Side-chain changes in a minibinder against a Bacillota spore coat protein

The binder covered a patch of β-strands and an adjoining loop on a spore coat protein from Bacillota. This surface mixed tryptophan rings and aliphatic side chains with small polar residues and an arginine.

Target sequence: MNDIREIVTKAVIGKGKKRFKITSPLNDLRSPADSILGCWIINHKFGARKCDDSVDVKGVYDINVWYSFADNTQTEVARQTIEYDDQVNVHRTIRDCLYEGDEVIARTIQQPTCVDARIEDGEIVVEVEFEIVVEVIGETKMRVSILGPVENDCDTDDEEDEIDQQINPNFLKNSPFRGE

Starting sequence of the 65-residue minibinder: NRVNRMIEELRNREWASLSEFPEILQATYKELLRIVQQEGGETPEEVQERLHEVYEEYQERLRQQ

The predicted pose of the binder on its target:
Amino acid sequence: MNDIREIVTKAVIGKGKKRFKITSPLNDLRSPADSILGCWIINHKFGARKCDDSVDVKGVYDINVWYSFADNTQTEVARQTIEYDDQVNVHRTIRDCLYEGDEVIARTIQQPTCVDARIEDGEIVVEVEFEIVVEVIGETKMRVSILGPVENDCDTDDEEDEIDQQINPNFLKNSPFRGE
Amino acid sequence: NRVNRMIEELRNREWASLSEFPEILQATYKELLRIVQQEGGETPEEVQERLHEVYEEYQERLRQQ
């Protein structure tokens, strides 16, 4: 017969996903643009921090647009760093948790990509799309079934304690902490 | 390789006017970016520089008409 144990563990207690679509004008061209020849995005960096029922996401990326001017006789690359500050809503994935931690794991599913670049009145407008997933880490208690005896190579007392059944206030030793 | 082939096809293409070239170049560059970002090798800027040469060659041919 399998034993039932209660464990306390860090787990994903909430998840969120957001697709960002940011339209940015590039207003500091040397001359009015005639044609757009290429657009690419590099140097995406971002950080995430838990805030109440959401995750704050702040980041930067560099827009590069290769364009022609002077009646299509000359070309240049326009470069601009874009900063964004937004939030990702989080939905609970575990019904009950002991503690909501401040730890967030955030990653890109889609790197910032130029999905449109166009000329409006001689100025360039770029549309960038990316997607970020966030996971909130918290502490929860689970009941697990032990499939068989754990191999016991040392003397133990009569307790069937396992480390994971120990509730330790310092289990969250890294205290809720909002740095990234 | 595939990037080289696409660039050479663009270089050898017949063009009716300067206004026609940017749209095709944009479409070509978009596809090349997808290839190099997925497969590695060249950077977006390196590909841009190679296509810039094609653009300049096309403009020179127009001047000689």
């Amino acid at each position: 017969m399998n034993d039932i144990r209660e464990i306390v563990t860090k787990a994903v207690i909430g998840k969120g996903k957001k697709r960002f679509k940011i339209t940015s004008p590039l207003n500091d061209l040397r001359s009015p643009a005639d044609s757009i020849l290429g657009c690419w995005i590099i140097n995406h960096k971002f950080g995430a921090r838990k805030c109440d029922d959401s995750v704050d996401v702040k980041g930067v990326y560099d827009i590069n647009v290769w364009y022609s001017f002077a009646d299509n006789t000359q070309t240049e690359v326009a470069r601009q760093t874009i900063e964004y500050d937004d939030q990702v809503n989080v939905h609970r994935t575990i019904r009950d948790c002991l503690y909501e931690g401040d730890e967030v794991i955030a990653r890109t599913i889609q790197q910032p990509t130029c999905v449109d670049a166009r000329i409006e009145d001689g100025e360039i407008v770029v549309e960038v799309e990316f997607e970020i997933v966030v996971e909130v880490i918290g502490e929860t208690k689970m009941r697990v079934s032990i499939l068989g005896p754990v191999e016991n190579d040392c003397d133990t007392d009569d307790e069937e304690d396992e480390i994971d059944q120990q509730i330790n206030p310092n289990f969250l030793k890294n205290s809720p902490f909002r740095g990234e | 390789n595939r990037v080289n082939r696409m660039i050479e096809e663009l270089r050898n293409r017949e063009w009716a006017s300067l206004s026609e070239f940017p749209e095709i170049l944009q479409a070509t560059y978009k596809e090349l970016l997808r290839i190099v970002q997925q497969e590695g090798g060249e950077t977006p800027e390196e590909v841009q520089e190679r296509l810039h040469e094609v653009y300049e060659e096309y403009q020179e041919r127009l001047r000689q008409q």

All structures and outcomes here were computed, and none was tested by experiment. The binder met the target with its second and third helices. Every mutation was made in the binder, and each variant was built on the running best and compared with it.

1. Q26A shortened a helix 2 glutamine that lay against target L37. Predicted affinity decreased sharply. The model could not place the binder reliably, perhaps because alanine was too short to cover the leucine.

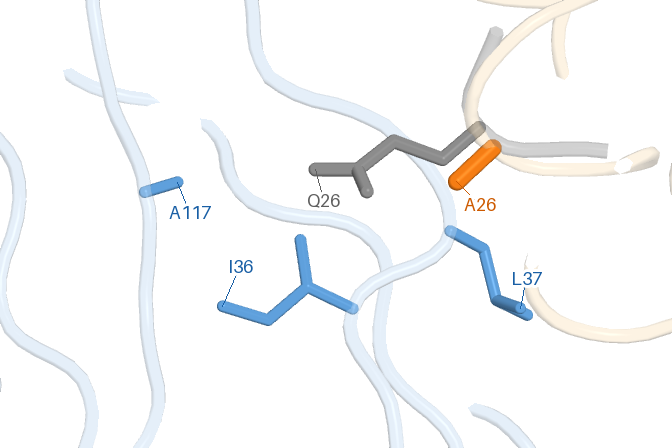
Q26A overlaid on the earlier pose near target I36, L37 and A117, with the old side chain gray, the new one orange and target residues blue. These views use one predicted model apiece and draw its polar contacts as dashes; a bond that most other predictions lack is treated as absent in the text.

2. E45W replaced the helix 3 glutamate that formed a salt bridge with target R79. The variant ranked far lower and had no dependable binding position. Losing the charge pair probably mattered, although the added bulk may also have interfered.

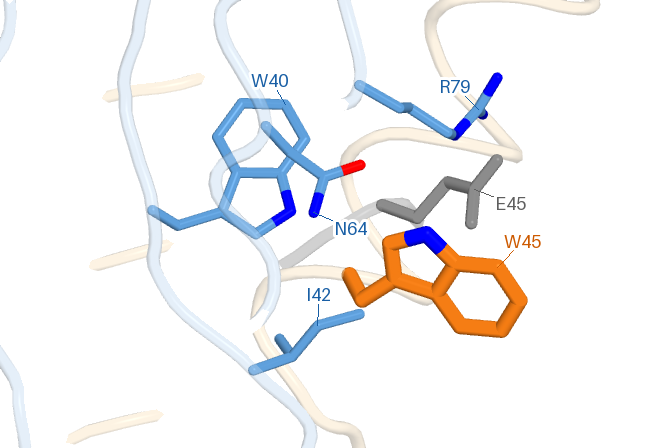
E45W beside target W40, I42, N64 and R79.

3. Q48H put a ring in place of the helix 3 glutamine resting on target W40 and W66. This was predicted to be very damaging, and the docking became uncertain. The stiffer histidine may have fitted the tryptophans poorly in this particular sequence context.

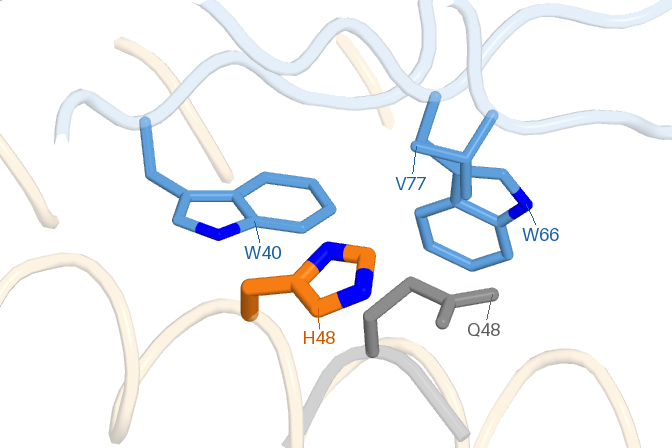
Q48H with target W40, W66 and V77.

4. Q59I removed a helix 3 glutamine that hydrogen-bonded to the backbone of target N72. Predicted affinity increased, and the variant became the running best. The isoleucine only grazed target N72 and T73, while binder H52 lost its contact with target W66, so the contacts did not explain the gain.

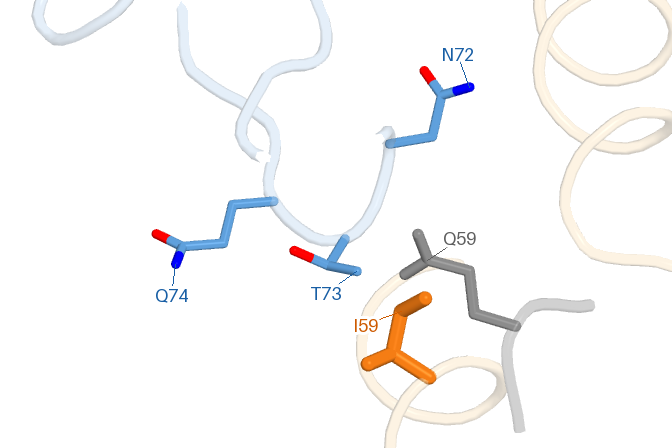
Q59I next to target N72, T73 and Q74.

5. Y29I exchanged the helix 2 tyrosine lying over target G38, W40 and W66 for a branched aliphatic residue. By the model, this variant was much less likely to bind, and no clear arrangement emerged. Glycine leaves room on a strand's surface, which a flat ring probably filled better than isoleucine could.

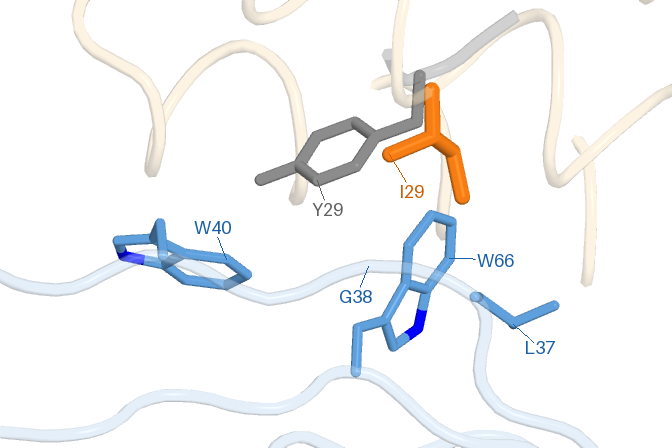
Y29I overlaid on the earlier pose, with target L37, G38, W40 and W66.

6. Y55L changed the helix 3 tyrosine that touched target Q74 and T75 and hydrogen-bonded to the target backbone at N72. The mutation was predicted to be very harmful. The complex could not be modelled with confidence, possibly because leucine lacked the ring's reach and broad face.

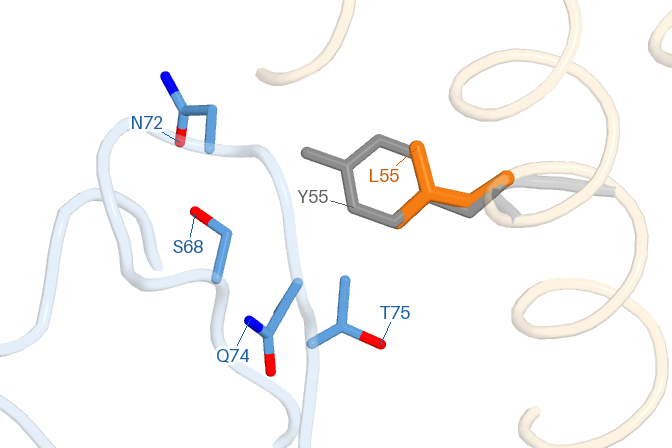
Y55L overlaid on the earlier pose, with target S68, N72, Q74 and T75.

7. Y29F took the hydroxyl off the tyrosine covering target G38, W40 and W66. The variant ranked higher, so F29 joined I59 in the running best. Phenylalanine kept the same partners, suggesting that this largely nonpolar site suited a ring with no polar group to bury.

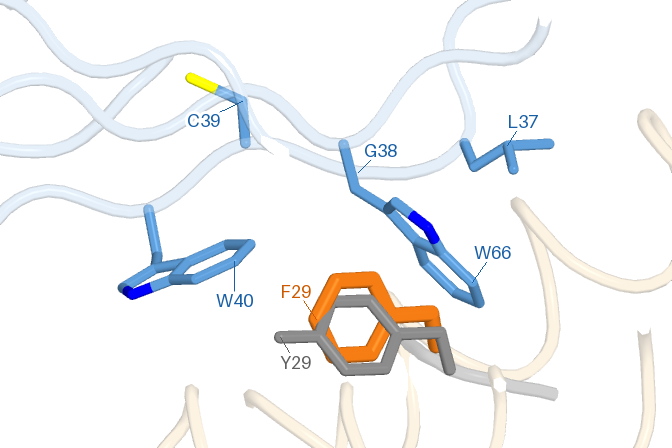
Y29F among target L37, G38, C39, W40 and W66.

8. Q26M and H52N came together. In the running best, binder Q26 touched target L37 and hydrogen-bonded to the backbone of target I36, while binder H52, on helix 3, hydrogen-bonded to target T75. The pair was predicted to be tolerated but was not kept. Methionine still met target L37, and asparagine retained the bond to T75 and touched target W66, a contact that binder F29 lost. The preserved interactions may have been enough.

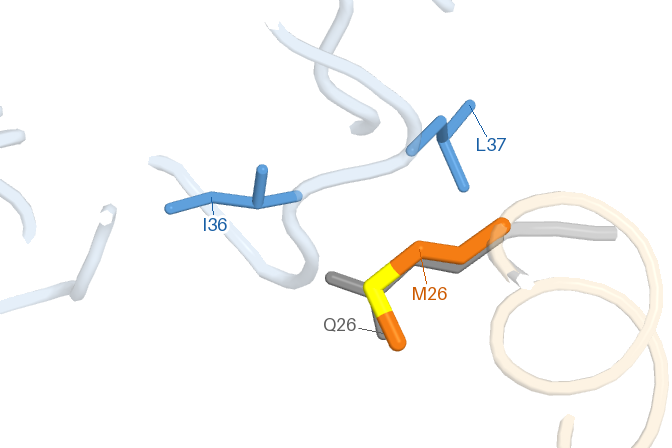
Q26M beside target I36 and L37.

9. Q48H was paired with Y55F. The glutamine had contacted target W40, W66 and V77, and the tyrosine had met target L37, N72 and T75, bonding to the N72 backbone. Predicted affinity hardly changed, and the running best stood. Histidine kept the glutamine's partners, while phenylalanine lay against target T73, Q74 and T75 without the hydrogen bond, suggesting that the ring mattered more than the hydroxyl. Histidine's very different showing in variant 3 could reflect Y55F, the mutations carried forward since, or variability in the prediction.

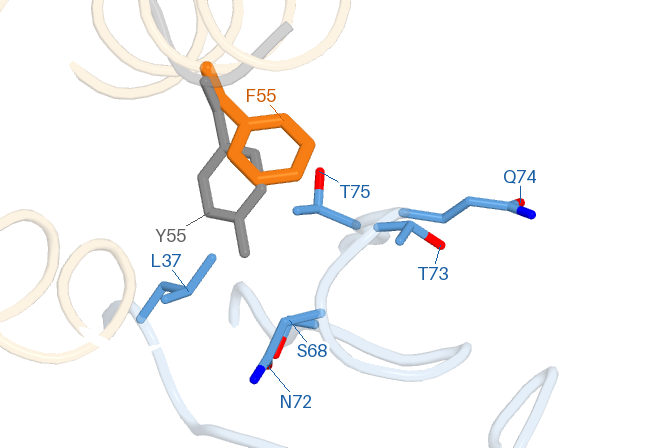
Y55F with target L37, S68, N72, T73, Q74 and T75.

10. L51M altered a helix 3 leucine in contact with target W66. The swap was predicted to be harmless, with no gain to carry forward. Methionine reached the same tryptophan, although binder L25 no longer did. Either hydrophobic side chain seemed adequate here.

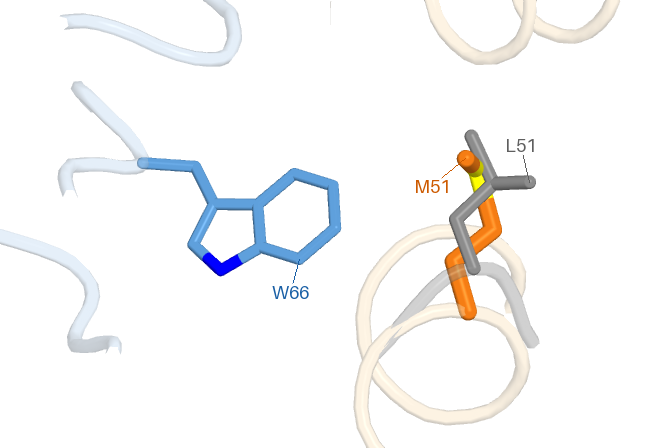
L51M against target W66.

11. Q48N shortened the glutamine touching target W40, W66 and V77, and I59R added a charge where isoleucine had brushed target N72 and T73. Predicted affinity decreased steeply, with no trustworthy placement of the binder. Asparagine may have fallen short of the tryptophans, but arginine could also have been responsible.

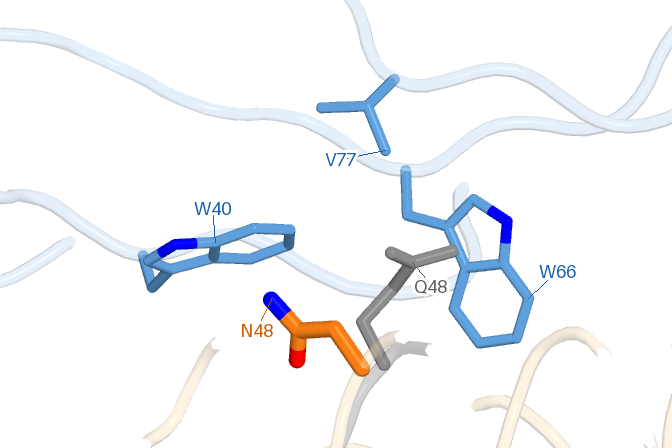
Q48N overlaid on the earlier pose, with target W40, W66 and V77.

12. P44R replaced a helix 3 proline resting on target W40, and H52M replaced the histidine bonded to target T75. This variant ranked far lower. Arginine still touched W40 and added a hydrogen bond to the backbone of target I41, while methionine met target W66 but gave up the T75 bond. Losing that bond or proline's rigidity may have outweighed the new contacts.

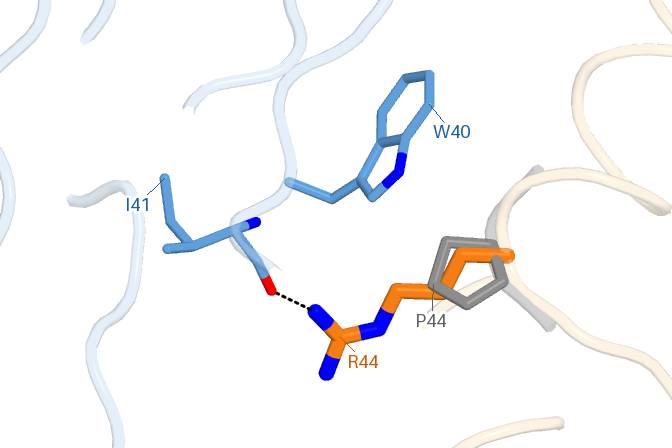
P44R near target W40 and I41.

13. F29W enlarged the ring over target G38, W40 and W66. The variant ranked about level, and phenylalanine stayed. Tryptophan contacted target G38 and W40 but not W66, while binder L33 gained contact with W40. The site appeared to accept a larger aromatic residue without benefiting from it.

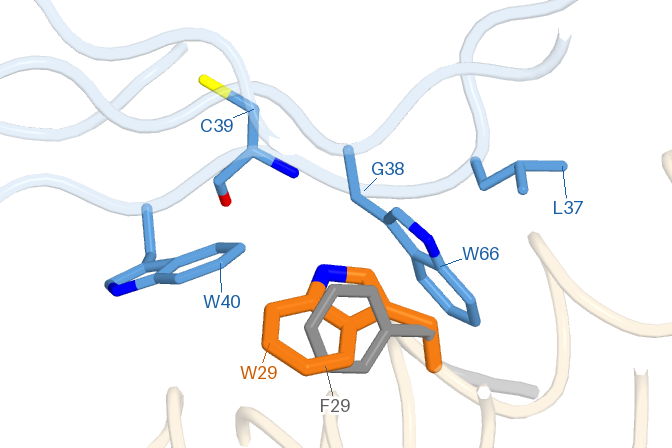
F29W among target L37, G38, C39, W40 and W66.

14. Q26W and H52I replaced the glutamine that met target L37 and the I36 backbone, and the histidine bonded to target T75. Together they were predicted to be severely damaging, leaving the binder's position unresolved. Crowding by tryptophan or loss of the T75 bond could account for this, but neither mutation was tested alone.

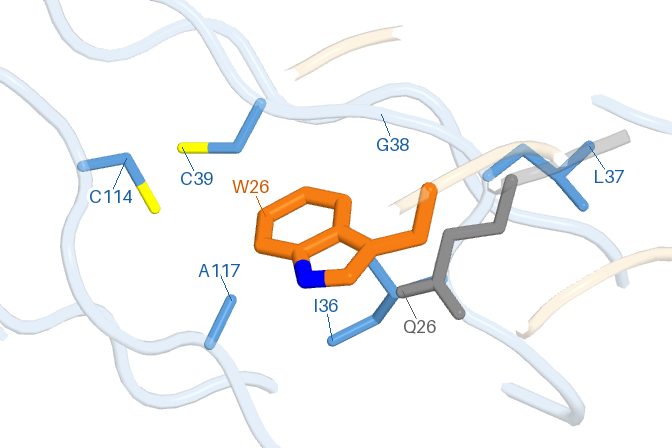
Q26W with target I36, L37, G38, C39, C114 and A117.

15. F29S removed the ring covering target G38, W40 and W66, while P44D put a charge in place of the proline on W40. The model rated this variant far less likely to bind and gave no convincing complex. Both mutations took nonpolar surface away from target W40, a plausible cause that could not be assigned to either alone.

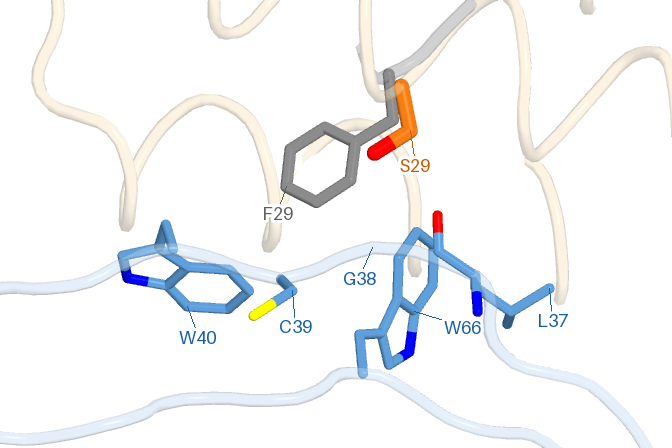
F29S overlaid on the earlier pose, with target L37, G38, C39, W40 and W66.

16. Q48M substituted a nonpolar side chain of similar length for the glutamine on target W40, W66 and V77. Predicted affinity was essentially unchanged, so glutamine remained. Methionine held the same contacts, and binder Q26 gained packing against target I36. Reach may have counted for more than the amide at binder position 48.

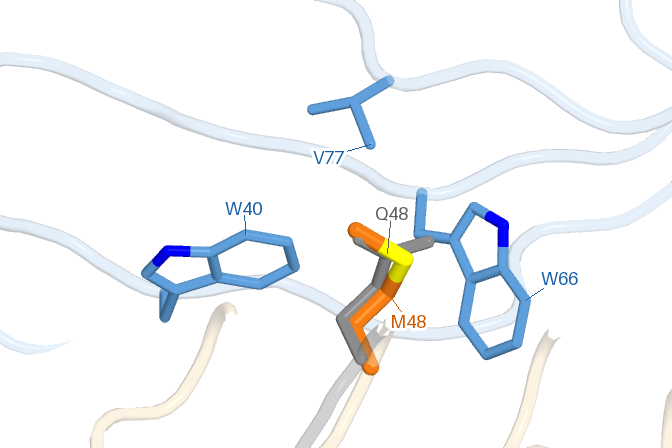
Q48M beside target W40, W66 and V77.

17. L18F and P22I changed helix 2, where the leucine had touched target N72 and the proline target S35 and N72. The combination was predicted to be advantageous and became the running best. Phenylalanine stayed against N72, and isoleucine met target L37, which binder L25 no longer touched. Binder L33 also gained contact with target W40. Better hydrophobic coverage or a more regular helix without proline may have helped, though the two mutations were not separated.

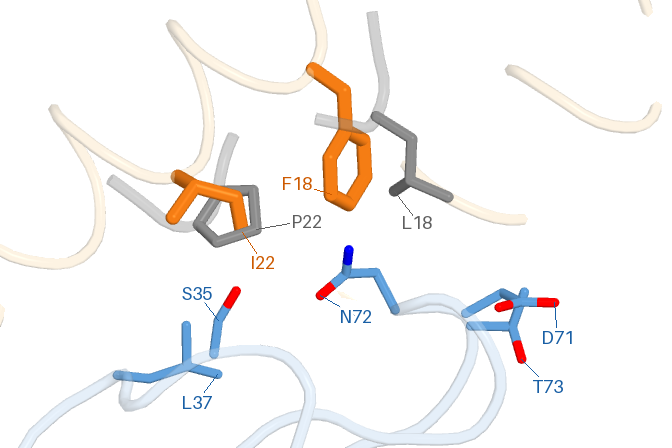
L18F and P22I with target S35, L37, D71, N72 and T73.

Variant 17 was the best overall, carrying L18F, P22I, Y29F and Q59I. It ranked far higher than the start, and its interface was predicted with confidence.

Final sequence: NRVNRMIEELRNREWASFSEFIEILQATFKELLRIVQQEGGETPEEVQERLHEVYEEYIERLRQQ

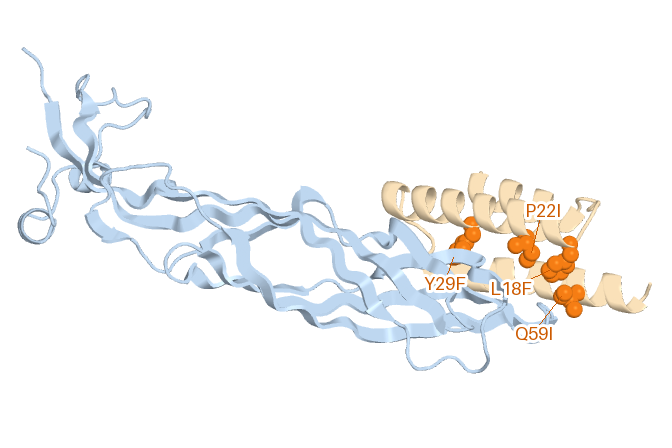
The whole final complex, with the target pale blue, the binder pale orange and the side chains that differ from the start as orange spheres.

The predictions favored a binder that covered target L37, W40 and W66 with mostly nonpolar surface. They called for an aromatic ring at binder position 29, where phenylalanine ranked above tyrosine and about level with tryptophan. Another ring was favored at 55, where phenylalanine was tolerated alongside Q48H. Binder position 48 accepted glutamine or methionine, and 51 accepted leucine or methionine, with L25, L33 and P44 completing the cover. Binder F18 and I22 were favored as a pair, and I59 was favored despite making little contact.

Around this core, the best design kept polar links from binder E45 to target R79, from binder H52 to target T75, and from binder Q26 and Y55 to the target backbone. Methionine at binder position 26 with asparagine at 52 was a tolerated alternative.

The predictions argued against alanine at binder position 26, aliphatic replacements for the rings at 29 and 55, and trading the charge at 45 for tryptophan. Histidine at 48 was unreliable. Charged residues at 44 or 59, nonpolar residues at 52, tryptophan at 26, serine at 29 and asparagine at 48 appeared only in double mutants that ranked far lower, so the case against each was less certain.